# Substitutions in a minibinder against Stage III sporulation protein AH

The target is Stage III sporulation protein AH from Eubacteriales.

Target sequence: MRVLLNEPIGEDYRSLIQFAFDVCDTFLFIKHSQRSYNQSFDKVVRELESDFIYCKEQNQWPGTISVPTAMVYYFHTSEKSKGIIKNITDSLFNWNAPNLPDDLCFLKGDKQWLVNTSHERLCDIITESESELEQLKTINGLIYRIVKK

Starting minibinder sequence: SEPTPEDRIVLDILRDVYEVFKREKGPRERDADNLLDFFAELSEEAAANGGRAAGVDFSRYIFQSSRRLKELIREVPAEAARRQ

Structure prediction before any mutation:
């Protein structure tokens, strides 16, 4: 089941990030070879260093297919990384060059959970859990639409 | 939404991928999800092979969301199917 969201911004962003950290064990973002991040990418990675798992050159990540490869950085969810991710910006779609890494996404084990394509302003949650759907409804400013597969 | 210039580049590539796909899949396996999976497989090969896979040139393709790719894919088979 895919749940398409309007822009998570402000307190709705922070609530969504809290929810993602409660459900998921991993998050990721992308460094595109064709984009400039000024100093923002290196700064964010340094702040998150204690939760770093690995980075890998990939042509695909949640919701996106690229032929020029990009570096995908993977991190554990933790109380520390939650605080950083909640406070570093005000919108999920701000996870876009040059001021932040691209496309913050969340994984639940091997499964994609929050899929964000910032430059297209598209994000969705992939879940079969009724309790997760109920918790999503508690985030007052989010408008969502359930999209069949 | 209407195709952008970038979408037209992707559509040209999708048409080439679709011709390869038709040679490898029977008519009942030619749905949009299977074509998207096939495109993803070739894109991975192309990324490792200088922008080319199975005779298809991906060099003008940069990246596209899977949702947008699926929308564009739905435009490709209708024209090809009418040649029967």
């Amino acid at each position: 089941m895919r749940v398409l969201l309007n822009e998570p911004i402000g307190e709705d962003y922070r609530s969504l990030i809290q929810f993602a950290f409660d459900v998921c064990d991993t998050f990721l973002f992308i460094k595109h070879s064709q984009r400039s991040y000024n100093q923002s990418f290196d700064k964010v990675v340094r702040e998150l260093e204690s939760d770093f798992i690995y980075c890998k050159e990939q042509n695909q990540w949640p919701g996106t297919i690229s032929v020029p490869t990009a570096m995908v950085y993977y991190f554990h969810t933790s109380e520390k990384s939650k605080g950083i991710i909640k406070n570093i910006t005000d919108s999920l779609f701000n996870w876009n060059a040059p001021n932040l890494p691209d496309d913050l996404c969340f994984l639940k084990g091997d499964k994609q959970w929050l899929v964000n394509t910032s430059h297209e302003r598209l994000c969705d949650i992939i879940t079969e859990s009724e309790s997760e759907l109920e918790q999503l409804k508690t985030i007052n400013g989010l408008i969502y639409r359930i999209v069949k597969k | 939404s209407e195709p952008t210039p970038e979408d037209r580049i992707v559509l040209d590539i999708l048409r080439d991928v679709y011709e390869v796909f038709k040679r490898e899949k029977g008519p009942r396996e030619r749905d949009a999800d299977n074509l998207l999976d096939f495109f993803a497989e070739l894109s991975e090969e192309a990324a490792a092979n200088g922008g080319r896979a199975a005779g298809v040139d991906f060099s003008r393709y940069i990246f596209q969301s899977s949702r947008r790719l699926k929308e564009l894919i739905r435009e490709v088979p209708a024209e090809a199917a009418r040649r029967q």

Every structure and binding outcome described here comes from prediction, not from measurement.

## Round 1: Ile62Gly + Phe63Pro

After Ile62Gly + Phe63Pro, the binder is predicted to hold the target far more loosely than the starting design, which remains the current lead. Originally, the backbone of binder loop residue Ile62 hydrogen-bonds to target Ser66 and Val67, while Phe63, on the binder's strand, lies against target His32, Thr64, Ser66 and His119. The variant has no reliable bound arrangement. Glycine adds flexibility and proline lacks an amide hydrogen, so either could unsettle the backbone pairing.

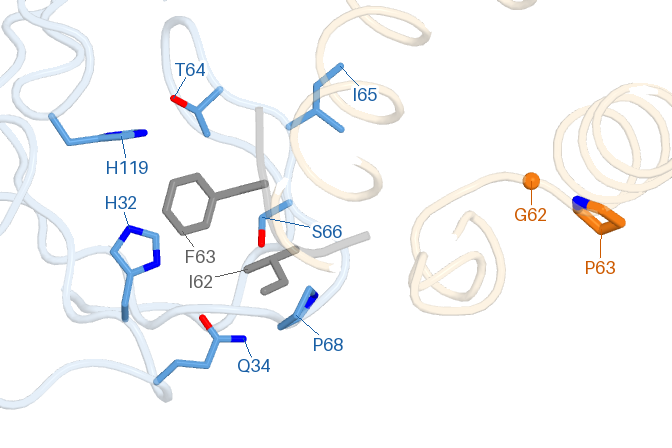
Ile62Gly + Phe63Pro, with old side chains in gray, new ones in orange and target residues, including His32, Ser66 and His119, in blue. Only one of the repeated predictions is pictured each time, with dashes for its possible hydrogen bonds; a bond that most other predictions lack is treated as absent in the text.

## Round 2: Tyr61Phe + Leu69Val

The Tyr61Phe + Leu69Val form is predicted to grip the target less tightly and is dropped. In the current lead, the loop's Tyr61 hydrogen-bonds to the backbone of target Ile65 and rests along target Ile65, Ser66 and Val67. Binder Leu69, in helix 3, also touches that isoleucine. The missing hydroxyl or the shorter aliphatic side chain could be responsible, but the variant's placement is uncertain.

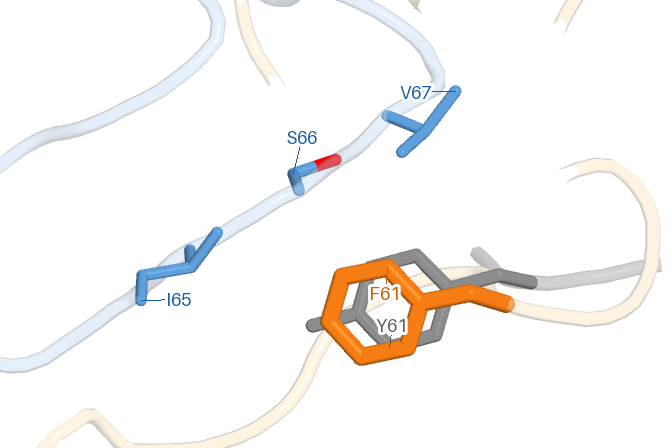
Tyr61Phe beside target Ile65, Ser66 and Val67.

## Round 3: Ser65Arg

Introduced into the current lead, Ser65Arg produces a large predicted loss in binding and is discarded. The serine, on the binder's strand, hydrogen-bonds to target Glu120 through both backbone and side chain. With arginine, no convincing complex emerges. Although its charge complements glutamate, it is probably too long to replace a hydroxyl at close range.

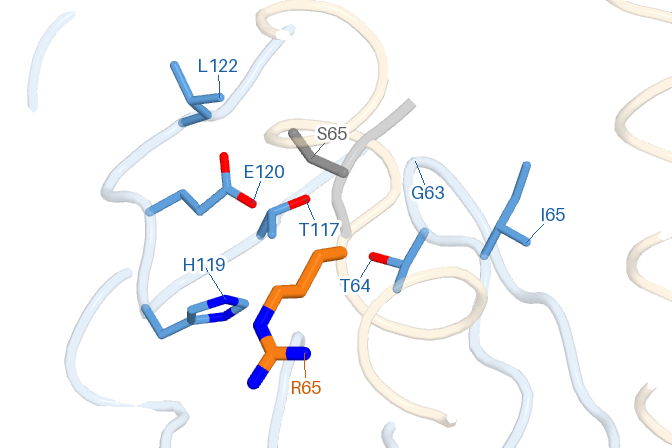
Ser65Arg near target Thr117, His119, Glu120 and Leu122.

## Round 4: Phe39Val + Ile62Gln + Phe63Val

After Phe39Val + Ile62Gln + Phe63Val, the binder is expected to hold on about as tightly as the current lead, which stays. Binder position 39, in helix 2, loses its contact with target Ile65, and position 62 loses its backbone hydrogen bonds. Binder Val63 still meets target His32 and Ser66, but not Thr64 or His119. The contacts do not explain why these losses are tolerated.

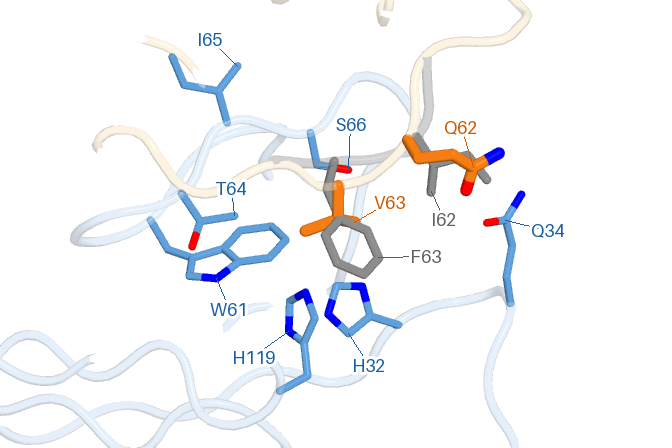
Ile62Gln + Phe63Val with target His32, Ile65, Ser66 and His119.

## Round 5: Glu44Ile + Ala46Gln + Arg67Val

The Glu44Ile + Ala46Gln + Arg67Val form has a much weaker predicted grip and is set aside. In the current lead's helix 2, Glu44 rests on target Asn59 and Ala46 grazes target Val67, while Arg67 in helix 3 lies against target Leu122. The variant cannot be placed reliably. Isoleucine and valine branch near the backbone and may fit these helical sites poorly, though no single substitution can be blamed.

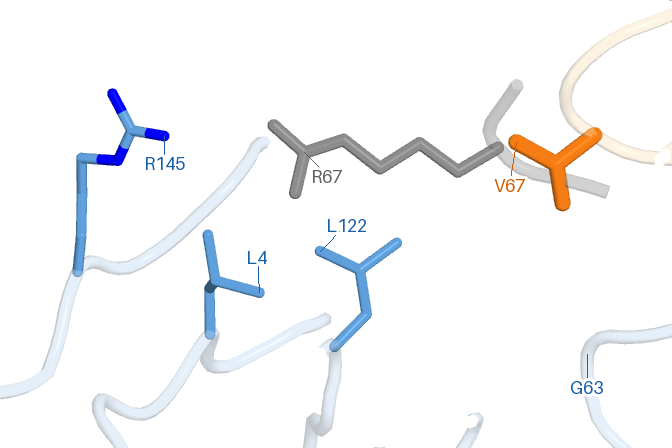
Arg67Val near target Leu4, Leu122 and Arg145.

## Round 6: Tyr61Met + Ser66Trp

Introduced together, Tyr61Met + Ser66Trp produce no net change in predicted binding and are not retained. Binder Trp66, in helix 3, keeps the serine's backbone hydrogen bond to target Gly63 and spreads onto target Gln60, Thr64 and Ile65. Binder Met61 gives up the tyrosine's contacts with target Ile65 and Ser66, and takes over backbone pairing with target Val67 from binder Ile62. Gains and losses may cancel as the loop rearranges.

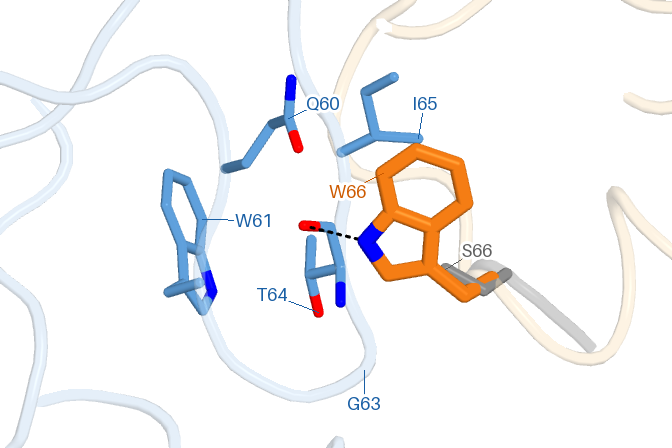
Binder Ser66Trp with target Gln60, Gly63, Thr64 and Ile65.

## Round 7: Phe58Ile

After Phe58Ile, the modelled binder holds on far more loosely, so phenylalanine stays. This loop residue ordinarily leans on target Val67, and with isoleucine there is no dependable picture of the complex. Both side chains are hydrophobic, which suggests that the ring's shape or reach matters, either at the interface or in supporting the loop.

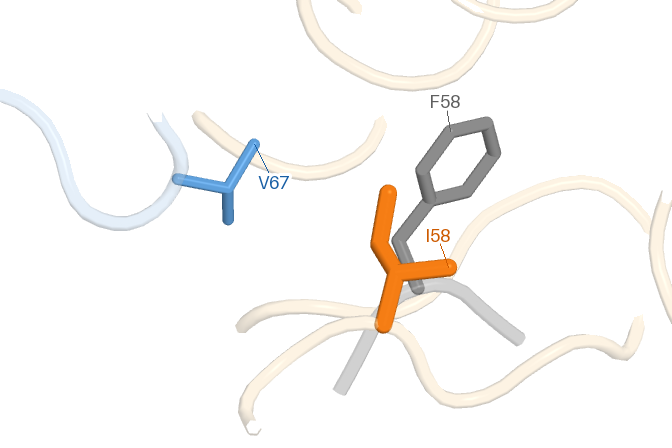
Phe58Ile beside target Val67.

## Round 8: Gln64Trp

The Gln64Trp form is predicted to grip about as tightly as the current lead and does not replace it. Either residue pairs the binder's strand with the backbone of target Ile65, which probably explains the tolerance. Binder Ser66 and Leu69 lose their packing against target Gly63 and Ile65, respectively, at no evident cost.

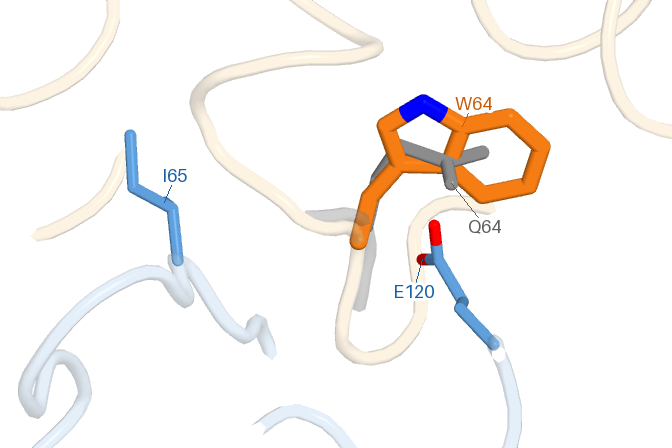
Gln64Trp with target Ile65 and Glu120.

## Round 9: Phe63Arg

Introduced into the current lead, Phe63Arg produces a large predicted gain in binding and is carried forward. Arginine preserves the ring's packing against target His32, Ser66 and His119, gives up Thr64, and adds a salt bridge to target Asp102. Binder Ile62 also gains contact with target Pro68. A long side chain with a charged tip appears to suit this polar site, despite the like charge of target Arg35 nearby.

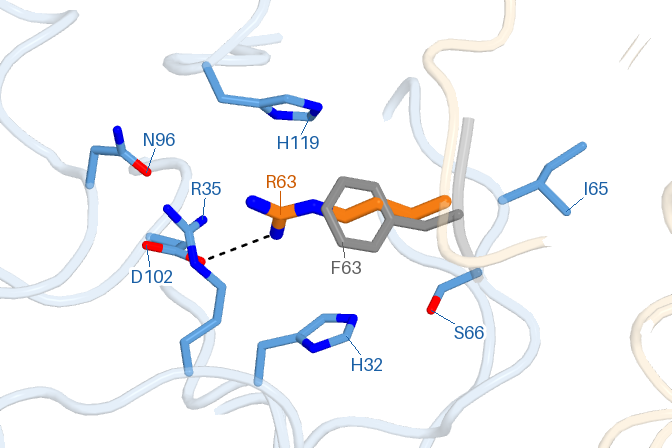
Phe63Arg among target His32, Arg35, Ser66, Asp102 and His119.

## Round 10: Glu44Phe

After Glu44Phe, the binder's computed hold is far looser, and the current lead stands. The glutamate in helix 2 lies against target Asn59, whereas the variant finds no well-defined position on the target. A rigid hydrophobic ring may be a poor neighbor for that polar amide, a reading compatible with the isoleucine-containing variant of round 5.

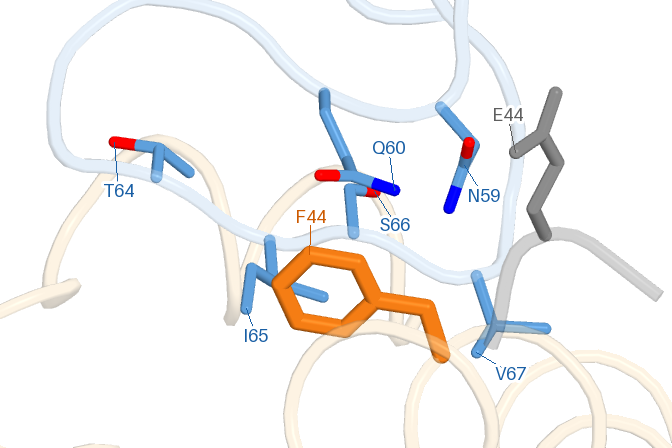
Glu44Phe near target Asn59 and Gln60.

## Round 11: Gln64Met + Ser66Lys

The Gln64Met + Ser66Lys form is predicted to grip more tightly and becomes the current lead. Binder Met64 maintains the backbone pairing with target Ile65. Binder Lys66 retains the serine's contacts with target Gly63, adding a hydrogen bond to target Gln60 and packing against target Ile65. The new contacts involve the lysine's extra reach, but neither substitution is tested alone.

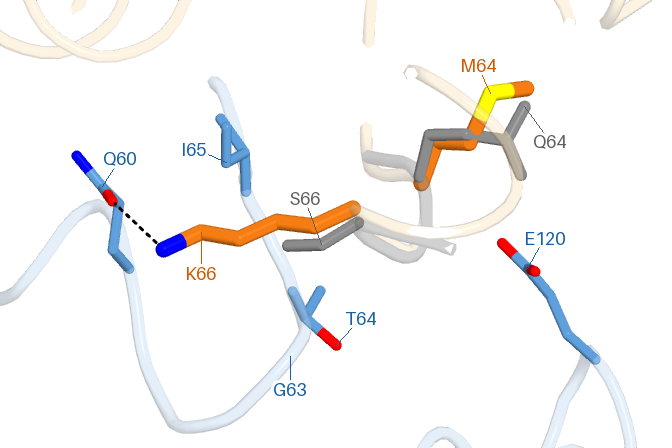
Binder Gln64Met + Ser66Lys with target Gln60, Gly63 and Ile65.

## Round 12: Phe58Trp + Arg63Asn

Placed in the current lead, Phe58Trp + Arg63Asn yield no net change in modelled binding and are not kept. Binder Trp58 settles against target Val67, which the phenylalanine by now only brushes. In this lead, Arg63 hydrogen-bonds to target His32 and shows no salt bridge. Asparagine instead bonds to target His119 and removes the like charge near target Arg35, while binder Arg67 gains a salt bridge to target Asp124. These changes may offset the smaller side chain's reduced packing.

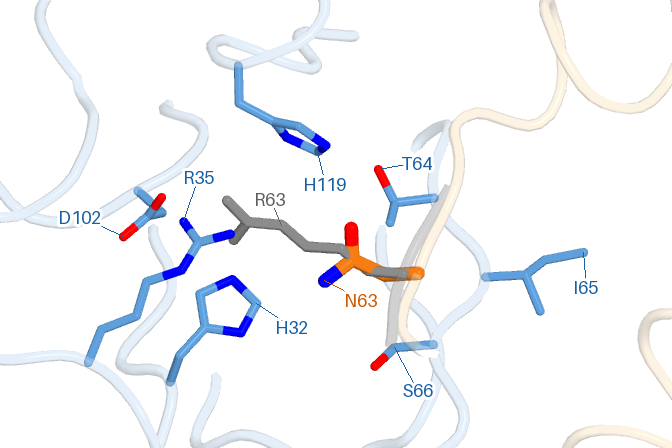
Arg63Asn among target His32, Arg35, Ser66 and His119.

## Round 13: Ala40Tyr

After Ala40Tyr, the binder is expected to hold on much more loosely, so alanine remains. Tyrosine reaches from helix 2 to target Ile65 but forfeits the alanine's backbone hydrogen bond to target Gln60. Binder Glu44 leaves target Asn59, and binder Tyr61 shifts from target Ile65 toward His32, Gln34 and Pro68. The added bulk seems to displace its neighbors.

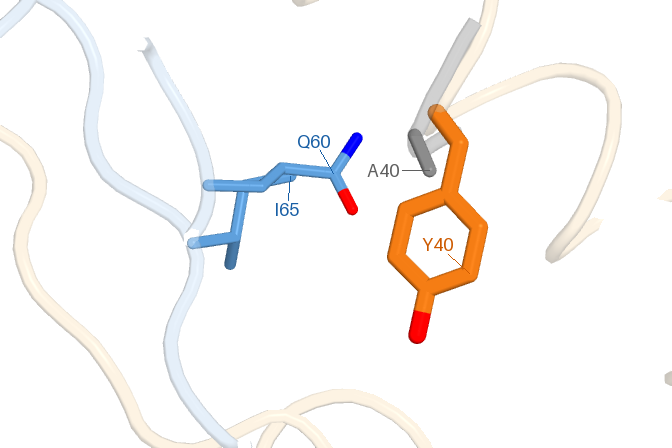
Ala40Tyr beside target Gln60 and Ile65.

## Round 14: Arg68Glu

The Arg68Glu form grips less tightly in the prediction and is rejected. Both side chains, projecting from helix 3, only skim target Glu120, so direct contacts offer little explanation. Reversing a charge near that carboxylate may turn a longer-range attraction into repulsion.

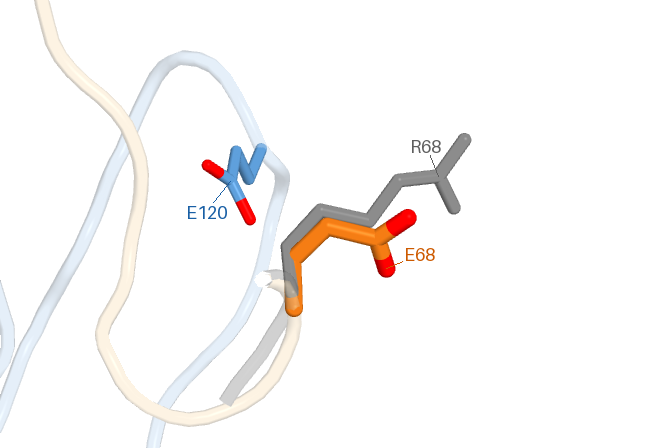
Arg68Glu near target Glu120.

## Round 15: Leu36Lys

Introduced into the current lead, Leu36Lys causes a large computed loss in binding and is dropped. The leucine in helix 2 makes glancing contact with target Ile65. Lysine makes no lasting contact, and binder Leu69 also comes away from that isoleucine. Leu36 may organize a hydrophobic cluster that accommodates charge poorly.

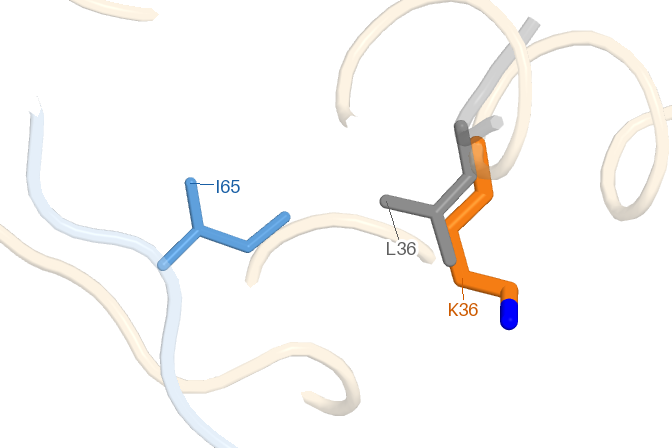
Leu36Lys near target Ile65.

## Round 16: Ser43Asn

After Ser43Asn, the predicted hold is far looser, and serine is retained. Its hydroxyl, on helix 2, hydrogen-bonds to target Asn59. Asparagine bonds to that residue through its backbone instead, and also engages target Ile65, Val67 and the backbone of Ser66. Meanwhile, binder Ile62 loses its bond to target Ser66. Despite its added contacts, the larger residue may intrude on the pairing between the chains.

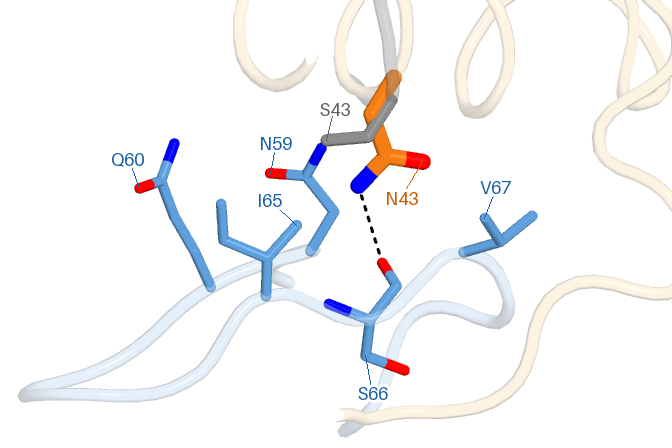
Ser43Asn with target Asn59, Ile65, Ser66 and Val67.

## Round 17: Ala40Ile + Phe58Val + Tyr61Met

The Ala40Ile + Phe58Val + Tyr61Met form is predicted to grip far less tightly and goes no further. Binder Ile40 loses the backbone hydrogen bond to target Gln60. Binder Val58 and Met61 both meet target Val67, but positions 61 and 69 release target Ile65. Because Met61 is tolerated in round 6, bulk at position 40 and loss of the ring at 58 are plausible causes, though neither is isolated here.

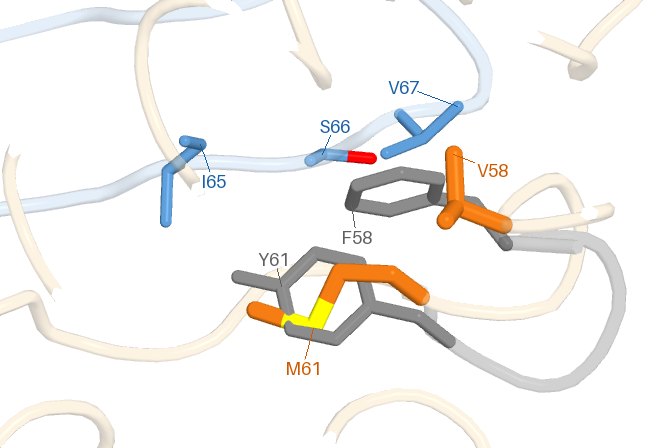
Phe58Val + Tyr61Met beside target Ile65, Ser66 and Val67.

## Round 18: Glu29Pro + Ile62Arg + Lys66Arg

Added to the current lead, Glu29Pro + Ile62Arg + Lys66Arg produce a predicted gain in binding, and all are carried forward. Binder loop position 29 has no persistent target contact before or after, and Arg62 and Arg66 reproduce their predecessors' interactions. The difference appears at binder Arg67, which moves away from target Arg2 and Arg145, meets target Leu4 and forms a salt bridge with target Asp124. The benefit may therefore be indirect, and it cannot be assigned to one substitution.

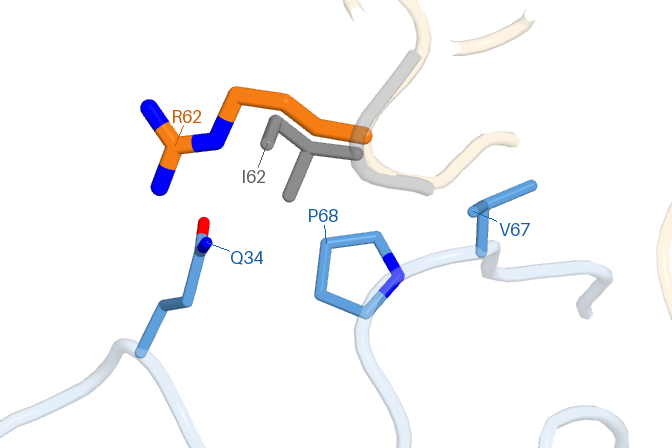
Ile62Arg near target Gln34, Val67 and Pro68.

## Round 19: Glu44Lys + Arg62Ser

After Glu44Lys + Arg62Ser, the binder is modelled as holding on about as tightly as the current lead, which is kept. Binder Lys44 lies against target Asn59 as glutamate does, suggesting that a flexible polar side chain matters more than the sign of its charge. Binder Ser62 preserves the backbone hydrogen bonds and adds a bond to target Gln34, with no net benefit for the pair.

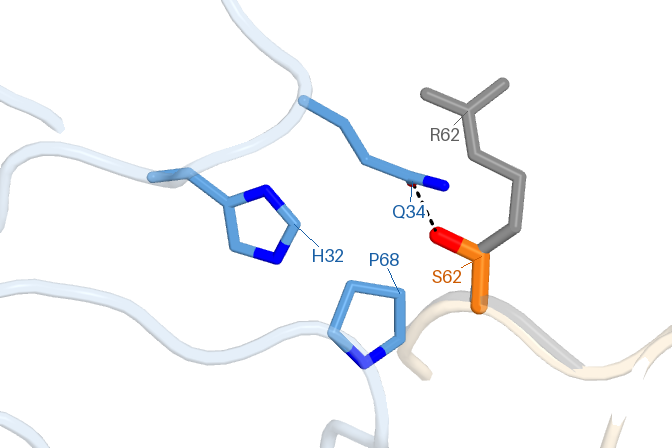
Arg62Ser with target His32, Gln34 and Pro68.

## The resulting design

The best design is that of round 18, carrying Glu29Pro + Ile62Arg + Phe63Arg + Gln64Met + Ser66Arg relative to the start. It is predicted to bind far more tightly than the starting design, with a confidently modelled interface.

Final sequence: SEPTPEDRIVLDILRDVYEVFKREKGPRPRDADNLLDFFAELSEEAAANGGRAAGVDFSRYRRMSRRRLKELIREVPAEAARRQ

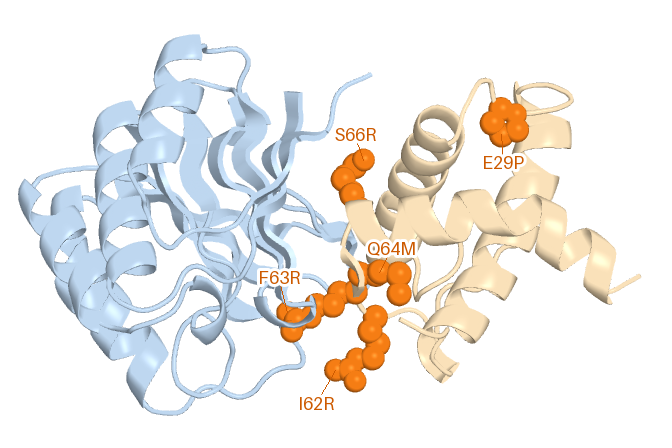
The whole final complex, with the target in pale blue, the binder in pale orange and side chains that differ from the start as orange spheres.

## What the target wants from a binder

The predictions favor a binder whose residues 62 to 66 pair through their backbone with the target segment from Gly63 to Val67. Binder positions 62 and 64 contribute mainly backbone and accept varied side chains. Arginine at binder position 63 gives the only gain traced to a single substitution, packing against target His32 and His119 within reach of Asp102, although valine and asparagine are tolerated in combinations. Serine is favored at binder position 65, facing target Glu120. Lysine or arginine at 66, reaching target Gln60, features in improved designs, and arginines at 67 and 68 appear to suit the acidic target residues Asp124 and Glu120.

Around target Ile65 and Val67, the models favor hydrophobic cover, with leucine at binder position 36 and an aromatic ring at 58. Binder Tyr61 and Leu69 complete that cover, though neither is tested alone. Toward target Asn59 and Gln60, the binder's helix 2 fares best with small residues, Ala40 and Ser43, and a flexible polar one at 44.

The predictions argue against bulk at binder positions 40, 43 and 65, lysine at 36, a hydrophobic residue at 44, an acid at 68, and glycine with proline at 62 and 63. Above all, they favor new side-chain contacts that leave the hydrogen bonds along the paired backbones intact.